Editing a minibinder against an integrase DNA-binding domain-containing protein

The target was an integrase DNA-binding domain-containing protein from Enterobacterales, or possibly one domain of it.

Target sequence: MKLTDLAIKRAKPKEKTYTLADGNGLSLLIDTNGSKGWRYRYQFAGKTKMISLGIYPVVTLNEARTQGASIL

Starting minibinder: SNLEEAVRPVEVTKDPRLKRLARRLARALRRLLKRYPGYSFFIALDNSGEIPVFVKDPSGKPHVLVFSPKEFERFVKVVERLA

Co-folded model of the target and the binder:
């Protein structure tokens, strides 16, 4: 399932943080204050770990995808 | 190829020491890559406070090295001496 700019813009903060997945390890974390942060999931030594790729919209959907692809 | 694109420090932390170290590493790696083209590096901070350095070798195979902050500082110094 892939995100669209429209889906991101419509995403509202909730009582708890939540994520919207884009696929290939990329997701957008929506925090309770409405901030939208890019996350990339990776595996190391049998553990799932996560990095931040920056804040939407300063880091656009396309830029986040490009950064995620550079890791793969 | 553009060496700026081959080595990317990600500014995802507010820790100024880690920011400085990541930028030092990026500069040193860019110098090294002039002699050893075909590698790319992506320097990040994970959710546990560790520093993964993602590497693609010239064949395109991905690797990851994961450092504690103390290990990362030592690694940066080593790469600077090699560059």
């Amino acid at each position: 399932m892939k995100l669209t700019d429209l889906a991101i813009k419509r995403a509202k903060p909730k009582e708890k943080t939540y994520t919207l997945a884009d696929g290939n390890g990329l997701s957008l974390l929506i925090d309770t204050n409405g901030s939208k942060g890019w996350r990339y999931r990776y595996q190391f030594a049998g553990k799932t770990k996560m990095i931040s790729l920056g804040i939407y919209p300063v880091v656009t959907l396309n830029e986040a995808r490009t950064q995620g692809a550079s890791i793969l | 190829s553009n060496l700026e694109e081959a080595v990317r420090p990600v500014e995802v932390t507010k820790d100024p020491r880690l920011k400085r170290l990541a930028r030092r590493l990026a500069r040193a790696l860019r110098r090294l890559l002039k002699r050893y083209p075909g590698y790319s590096f992506f320097i990040a901070l994970d959710n546990s406070g560790e520093i993964p350095v993602f590497v693609k070798d010239p064949s395109g195979k991905p690797h990851v090295l994961v450092f504690s902050p103390k290990e990362f500082e030592r690694f940066v110094k080593v790469v600077e001496r090699l560059a």

Structures and outcomes alike were computed rather than measured, with each effect derived by comparing predicted interfaces.

The first candidate put glutamine in place of the binder's Phe42, which rested against target Leu53, Gln67 and Ile71. With the starting sequence as the working design and baseline, the edit lowered predicted affinity and was dropped. No reliable pose emerged, suggesting that glutamine could not replace the ring's packing in this background.

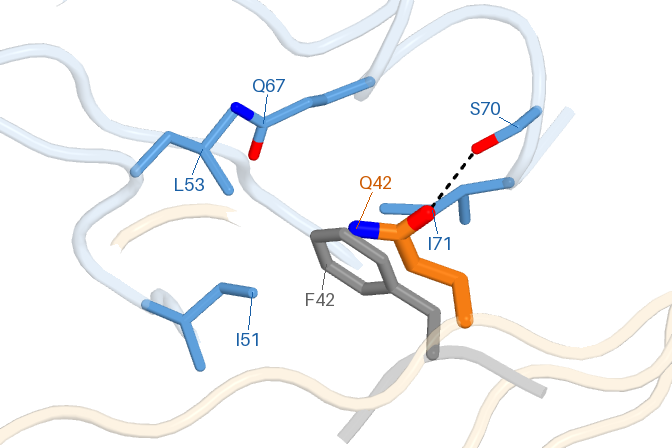
Glutamine (orange) in place of Phe42 (gray), with target residues including Leu53, Gln67 and Ile71 in blue. Each close-up shows one of several predicted models, with close polar atoms joined by dashes; the text follows the consensus of the predictions, so the two can differ.

Next came valine in place of Phe42, tyrosine in place of Glu50, aspartate in place of Phe54 and glutamate in place of Lys56. Glu50 had paired with target Lys49, Phe54 had covered target Tyr42, Ile51 and Ile71, and Lys56 had hydrogen-bonded to the target backbone at Ser70 and Leu72. Predicted affinity was greatly diminished, and the set was discarded. The pose was uncertain; a charge facing the hydrophobic patch may have hurt, but no edit was isolated.

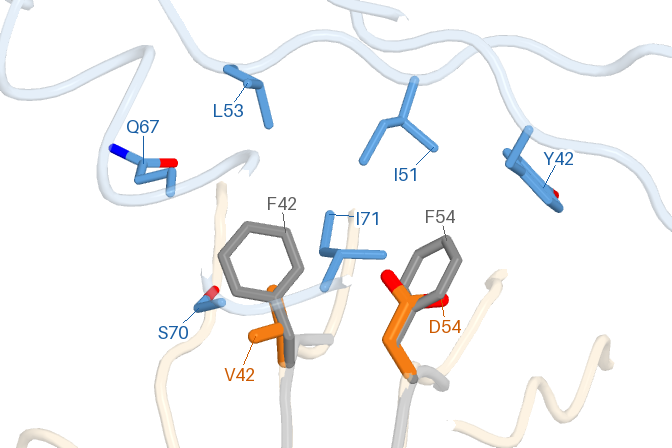
Aspartate for Phe54 and valine for Phe42, overlaid on the earlier pose near target Tyr42, Ile51 and Ile71.

Glutamine was then tried in place of Val66, a strand residue touching target Phe44. With it, the binder was predicted to outbind the working design, and the edit was kept. Gln66 still met Phe44, reached target Lys49 and added a hydrogen bond to target Tyr42, a plausible source of the gain.

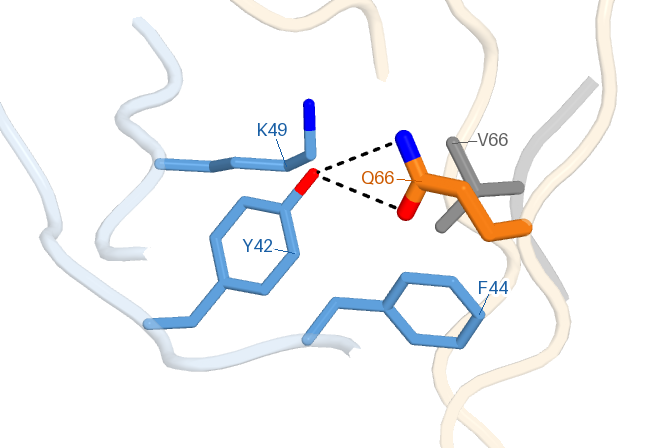
Glutamine for Val66, beside target Tyr42, Phe44 and Lys49.

Isoleucine in place of Phe54 changed the strand residue covering target Tyr42, Ile51 and Ile71. It sharply lowered predicted affinity from the baseline and was dropped. The binder could not be placed reliably, and a smaller, branched side chain probably failed to span the patch.

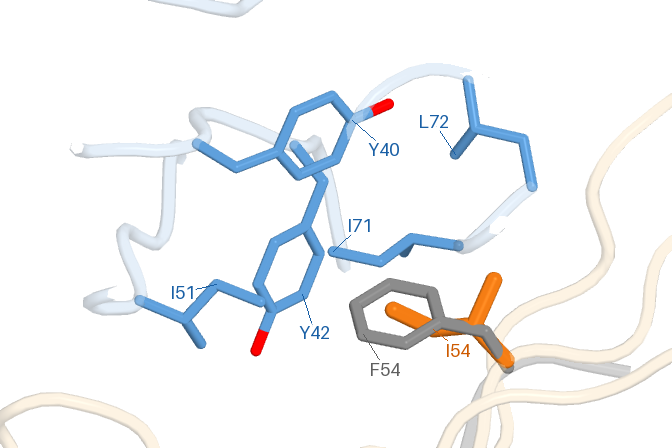
Isoleucine for Phe54, near target Tyr42, Ile51 and Ile71.

Aspartate in place of Gln66 altered the contact with target Tyr42, Phe44 and Lys49. Computed affinity was much diminished, so glutamine stayed. Aspartate kept the hydrogen bond and formed a salt bridge with Lys49, but binder Asp46 lost target Tyr42, and binder Asn47 lost its backbone bond to target Met50. The extra charge may have disturbed that already acidic loop.

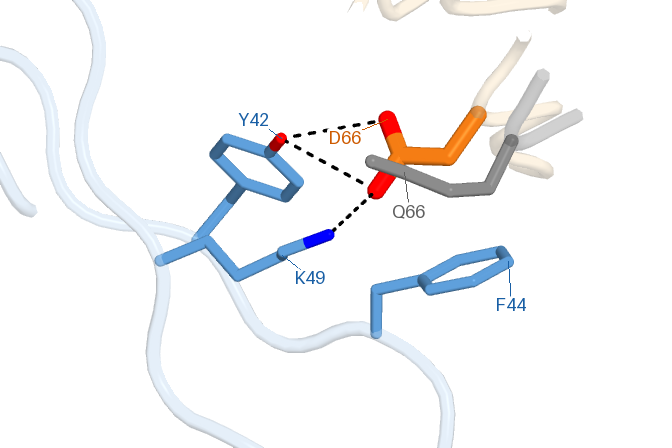
Aspartate for Gln66, beside target Tyr42, Phe44 and Lys49.

The next candidate had isoleucine in place of Asn47, the loop residue bonded backbone to backbone with target Met50. It was predicted to outbind the working design and replaced it. Ile47 kept that bond and nestled against Met50, while binder Leu45 gained a backbone bond to target Ser52. Hydrophobic contact with methionine probably helped align the two chains.

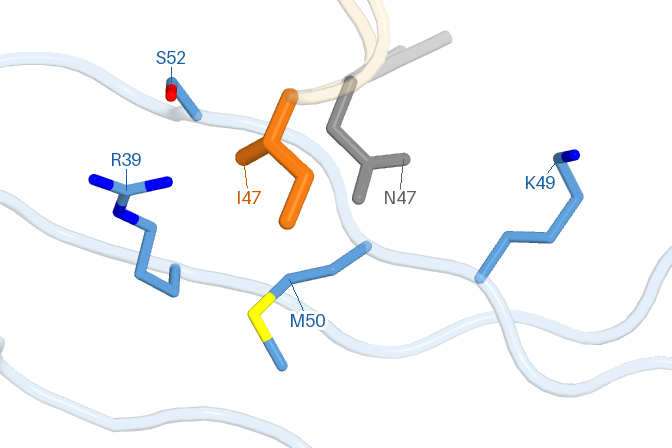
Isoleucine for Asn47, near target Arg39, Met50 and Ser52.

Four edits followed together: leucine in place of Phe42, aspartate in place of Ile47, glutamate in place of Lys61 and valine in place of Gln66. Lys61 had no steady partner, while the others touched target Leu53, Ile71, Met50, Tyr42 and Phe44. The set took predicted affinity far below baseline and was rejected. Leu42 missed target Leu53 and Val66 lacked the bond to target Tyr42, either of which could have contributed.

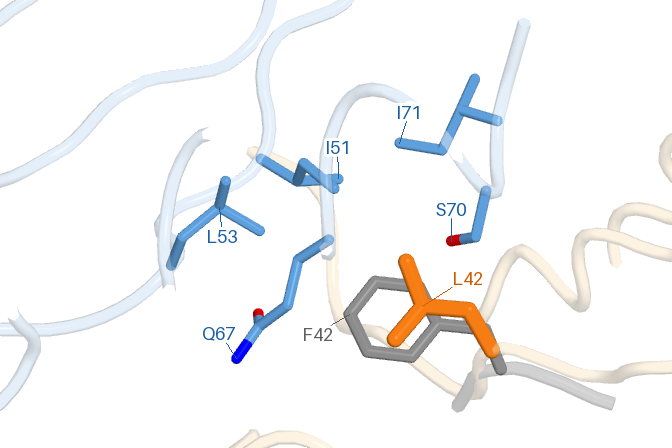
Leucine for Phe42, near target Leu53 and Ile71.

Another set put glutamine in place of Asp46, leucine in place of Phe54, tyrosine in place of Lys56 and isoleucine in place of Val64. The old residues contacted the target's Tyr42, hydrophobic patch, Leu72 and Phe44, respectively. Modelled affinity was greatly diminished, and none was kept. Without a dependable pose, losing the Phe54 ring was only one suspect.

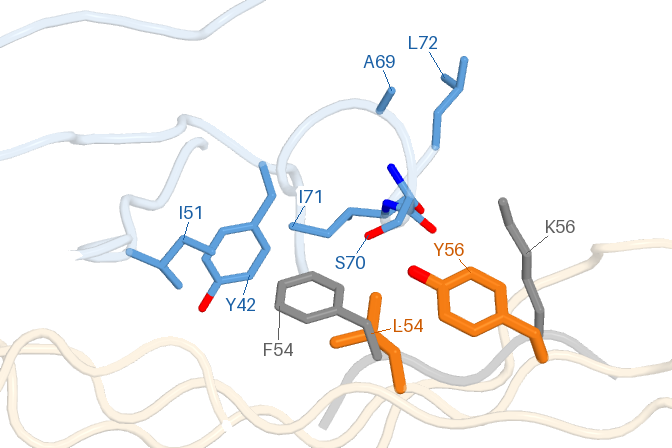
Tyrosine for Lys56 and leucine for Phe54, overlaid on the earlier pose near target Tyr42, Ile71 and Leu72.

Serine in place of Phe54 put a small polar group where the ring met target Tyr42, Ile51 and Ile71. This binder was predicted to fall far short of the working design and was set aside. Serine hydrogen-bonded to the backbone of Ile71, apparently poor compensation for the lost packing.

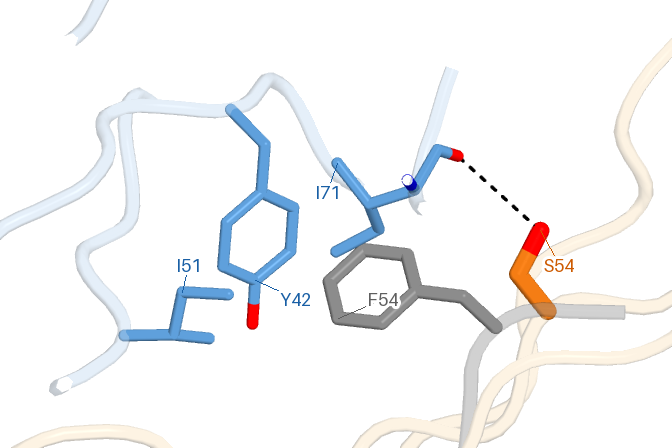
Serine for Phe54, beside target Tyr42, Ile51 and Ile71.

Serine was also tried in place of Ala44, a loop residue against target Ile51. It lowered predicted affinity steeply, so alanine stayed. The contact survived, but the backbone bond from binder Leu45 to target Ser52 disappeared. A hydroxyl beside isoleucine may have unsettled the loop.

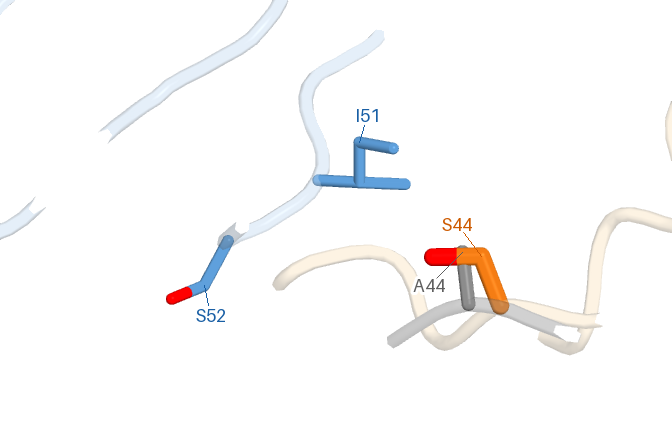
Serine for Ala44, beside target Ile51 and Ser52.

Leucine in place of Pro52 changed a strand residue lying on target Tyr42. Expected affinity was much diminished, and proline remained. No trustworthy pose was available to explain why, though proline's compact, rigid ring may have mattered.

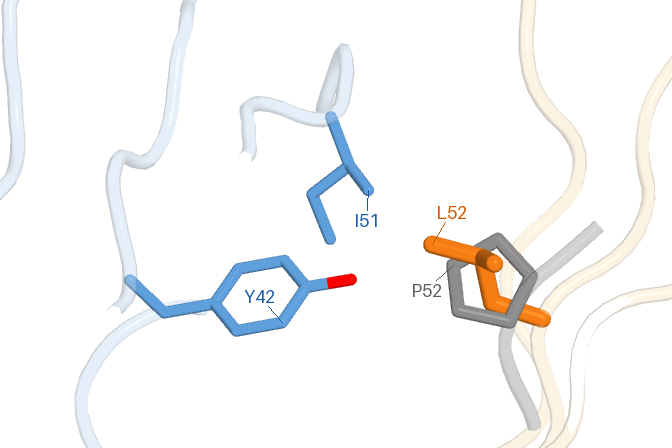
Leucine for Pro52, near target Tyr42 and Ile51.

The next candidate combined leucine in place of Pro9, methionine in place of Glu11, alanine in place of Ser40 and glutamine in place of Phe42. Only Phe42 had steady contacts, with target Leu53 and Ile71. The binder was predicted to outbind the working design, and all four edits were carried forward.

Gln42 hydrogen-bonded to the target backbone at Ser70 and Leu72 and lay against target Ile71 and Leu72. Ala40 only grazed Leu72, and Leu9 and Met11 had no steady partners, but binder Val10 and Phe54 gained contacts with target Ile71 and Leu72, respectively. Since Gln42 had lost on its own earlier, its value probably depended on the surrounding sequence, and no single edit could take the credit.

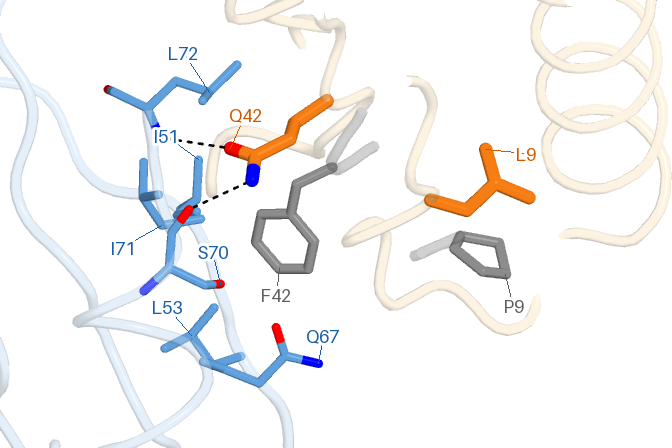
Glutamine for Phe42 and leucine for Pro9, with target Ser70, Ile71 and Leu72.

Then came glutamate in place of Arg31, serine in place of Ala40, phenylalanine in place of Gln42 and asparagine in place of Ile47. Arg31 had no steady partner, Ala40 and Gln42 sat at the target's tail, and Ile47 touched target Arg39 and Met50. Predicted affinity stayed near baseline, so the working design stood. Phe42 recovered target Leu53 and Gln67, perhaps offsetting the lost hydrogen bonds and loop packing.

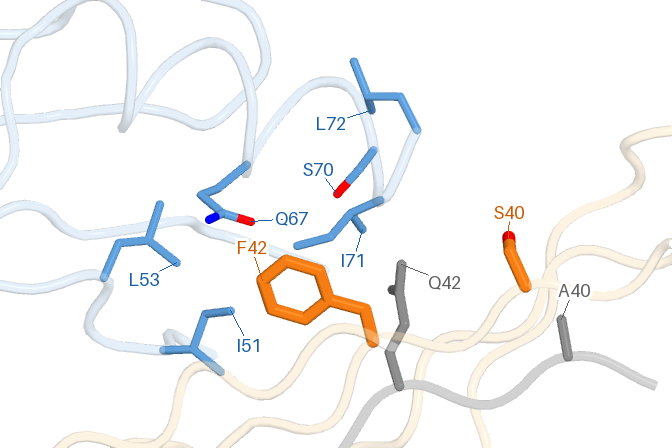
Phenylalanine for Gln42 and serine for Ala40, with target Leu53, Gln67, Ile71 and Leu72.

Leucine in place of Ala6 changed a loop residue with no lasting target contact. Predicted affinity was roughly retained, and the edit was not adopted. Leucine found no partner either, which likely explained the tie.

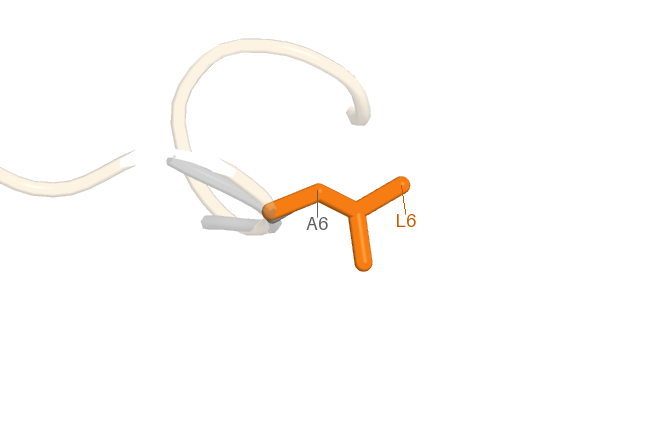
Leucine for Ala6, with no target residue close enough to draw.

Glutamate in place of Arg31, a helix residue with no steady target contact, was then tried alone. The binder was predicted to about match the working design, which stayed. Glutamate also made no contact, so the charge there probably mattered little.

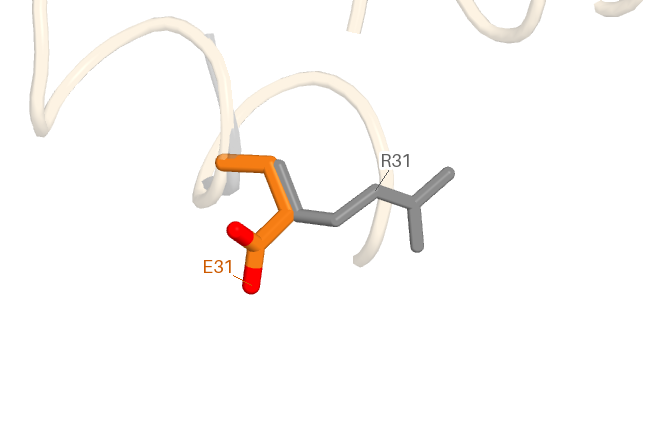
Glutamate for Arg31, with no target residue near enough to show.

Phenylalanine in place of Val64 enlarged a strand residue touching target Tyr42 and Phe44. It lowered predicted affinity sharply and was dropped. The ring met target Phe44 and Leu72, while binder Gln42 lost its hold on Leu72, suggesting that the added bulk displaced useful contacts.

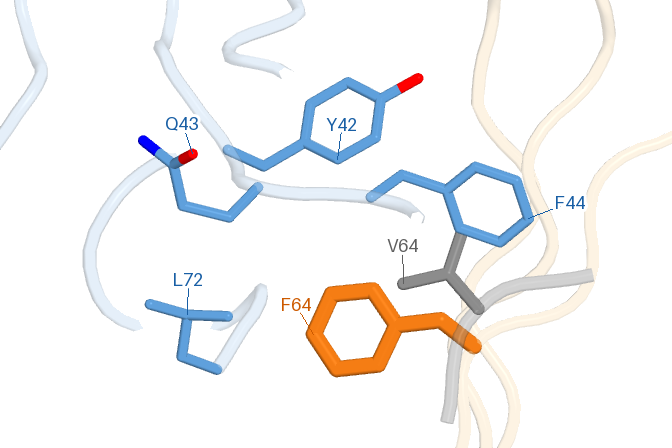
Phenylalanine for Val64, near target Tyr42, Phe44 and Leu72.

Proline in place of Gln66 changed the strand residue engaging target Tyr42 and Phe44. Predicted affinity was diminished, and glutamine stayed. Proline touched only Phe44, and binder Phe54 lost target Ile51. The missing hydrogen bond and a distorted strand were both plausible causes.

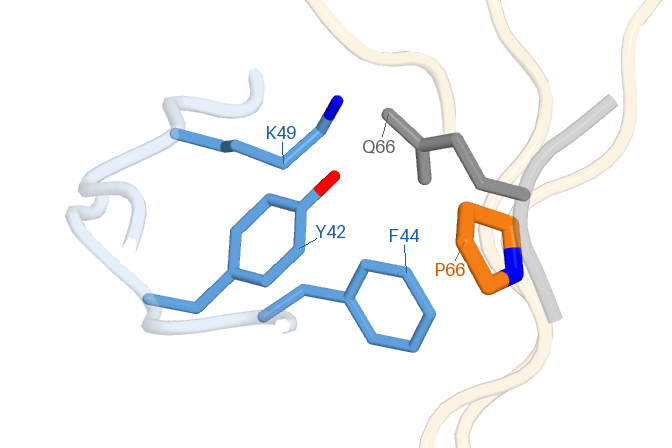
Proline for Gln66, beside target Tyr42, Phe44 and Lys49.

The best design overall carried Leu9, Met11, Ala40, Gln42, Ile47 and Gln66. It was predicted to bind far better than the start, with a confidently modelled interface.

Final sequence: SNLEEAVRLVMVTKDPRLKRLARRLARALRRLLKRYPGYAFQIALDISGEIPVFVKDPSGKPHVLQFSPKEFERFVKVVERLA

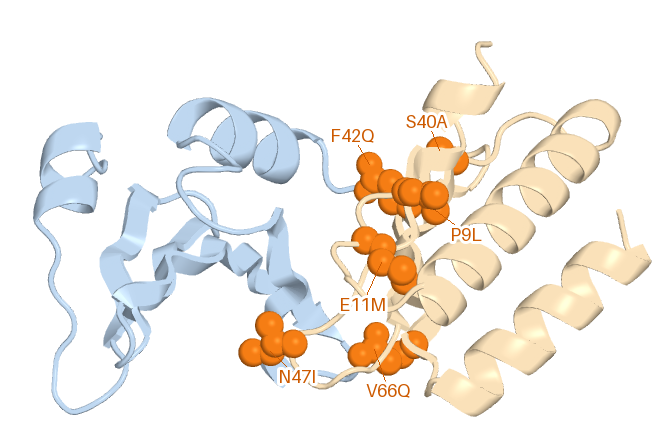
The final complex, with the target pale blue, the binder pale orange and the changed side chains as orange spheres.

Against this target, the predictions favored a hydrophobic center with hydrogen bonds around it. Binder position 54 did best as phenylalanine, spanning target Tyr42, Ile51, Ile71 and Leu72, with compact, nonpolar Ala44, Pro52 and Val64 nearby. Neutral glutamine at 66 suited target Tyr42 and Phe44, and isoleucine at 47 suited target Met50. Position 42 could use phenylalanine for packing or, in the final background, glutamine to bond with the target's tail.

Other polar contacts in the final model, never tested singly, joined binder Arg8 to target Gln67 and Ser70, Asp46 to target Tyr42, and Glu50 to target Lys49. The predictions disfavored smaller side chains at binder position 54, serine at 44, leucine at 52, a bulky ring at 64, and aspartate or proline at 66.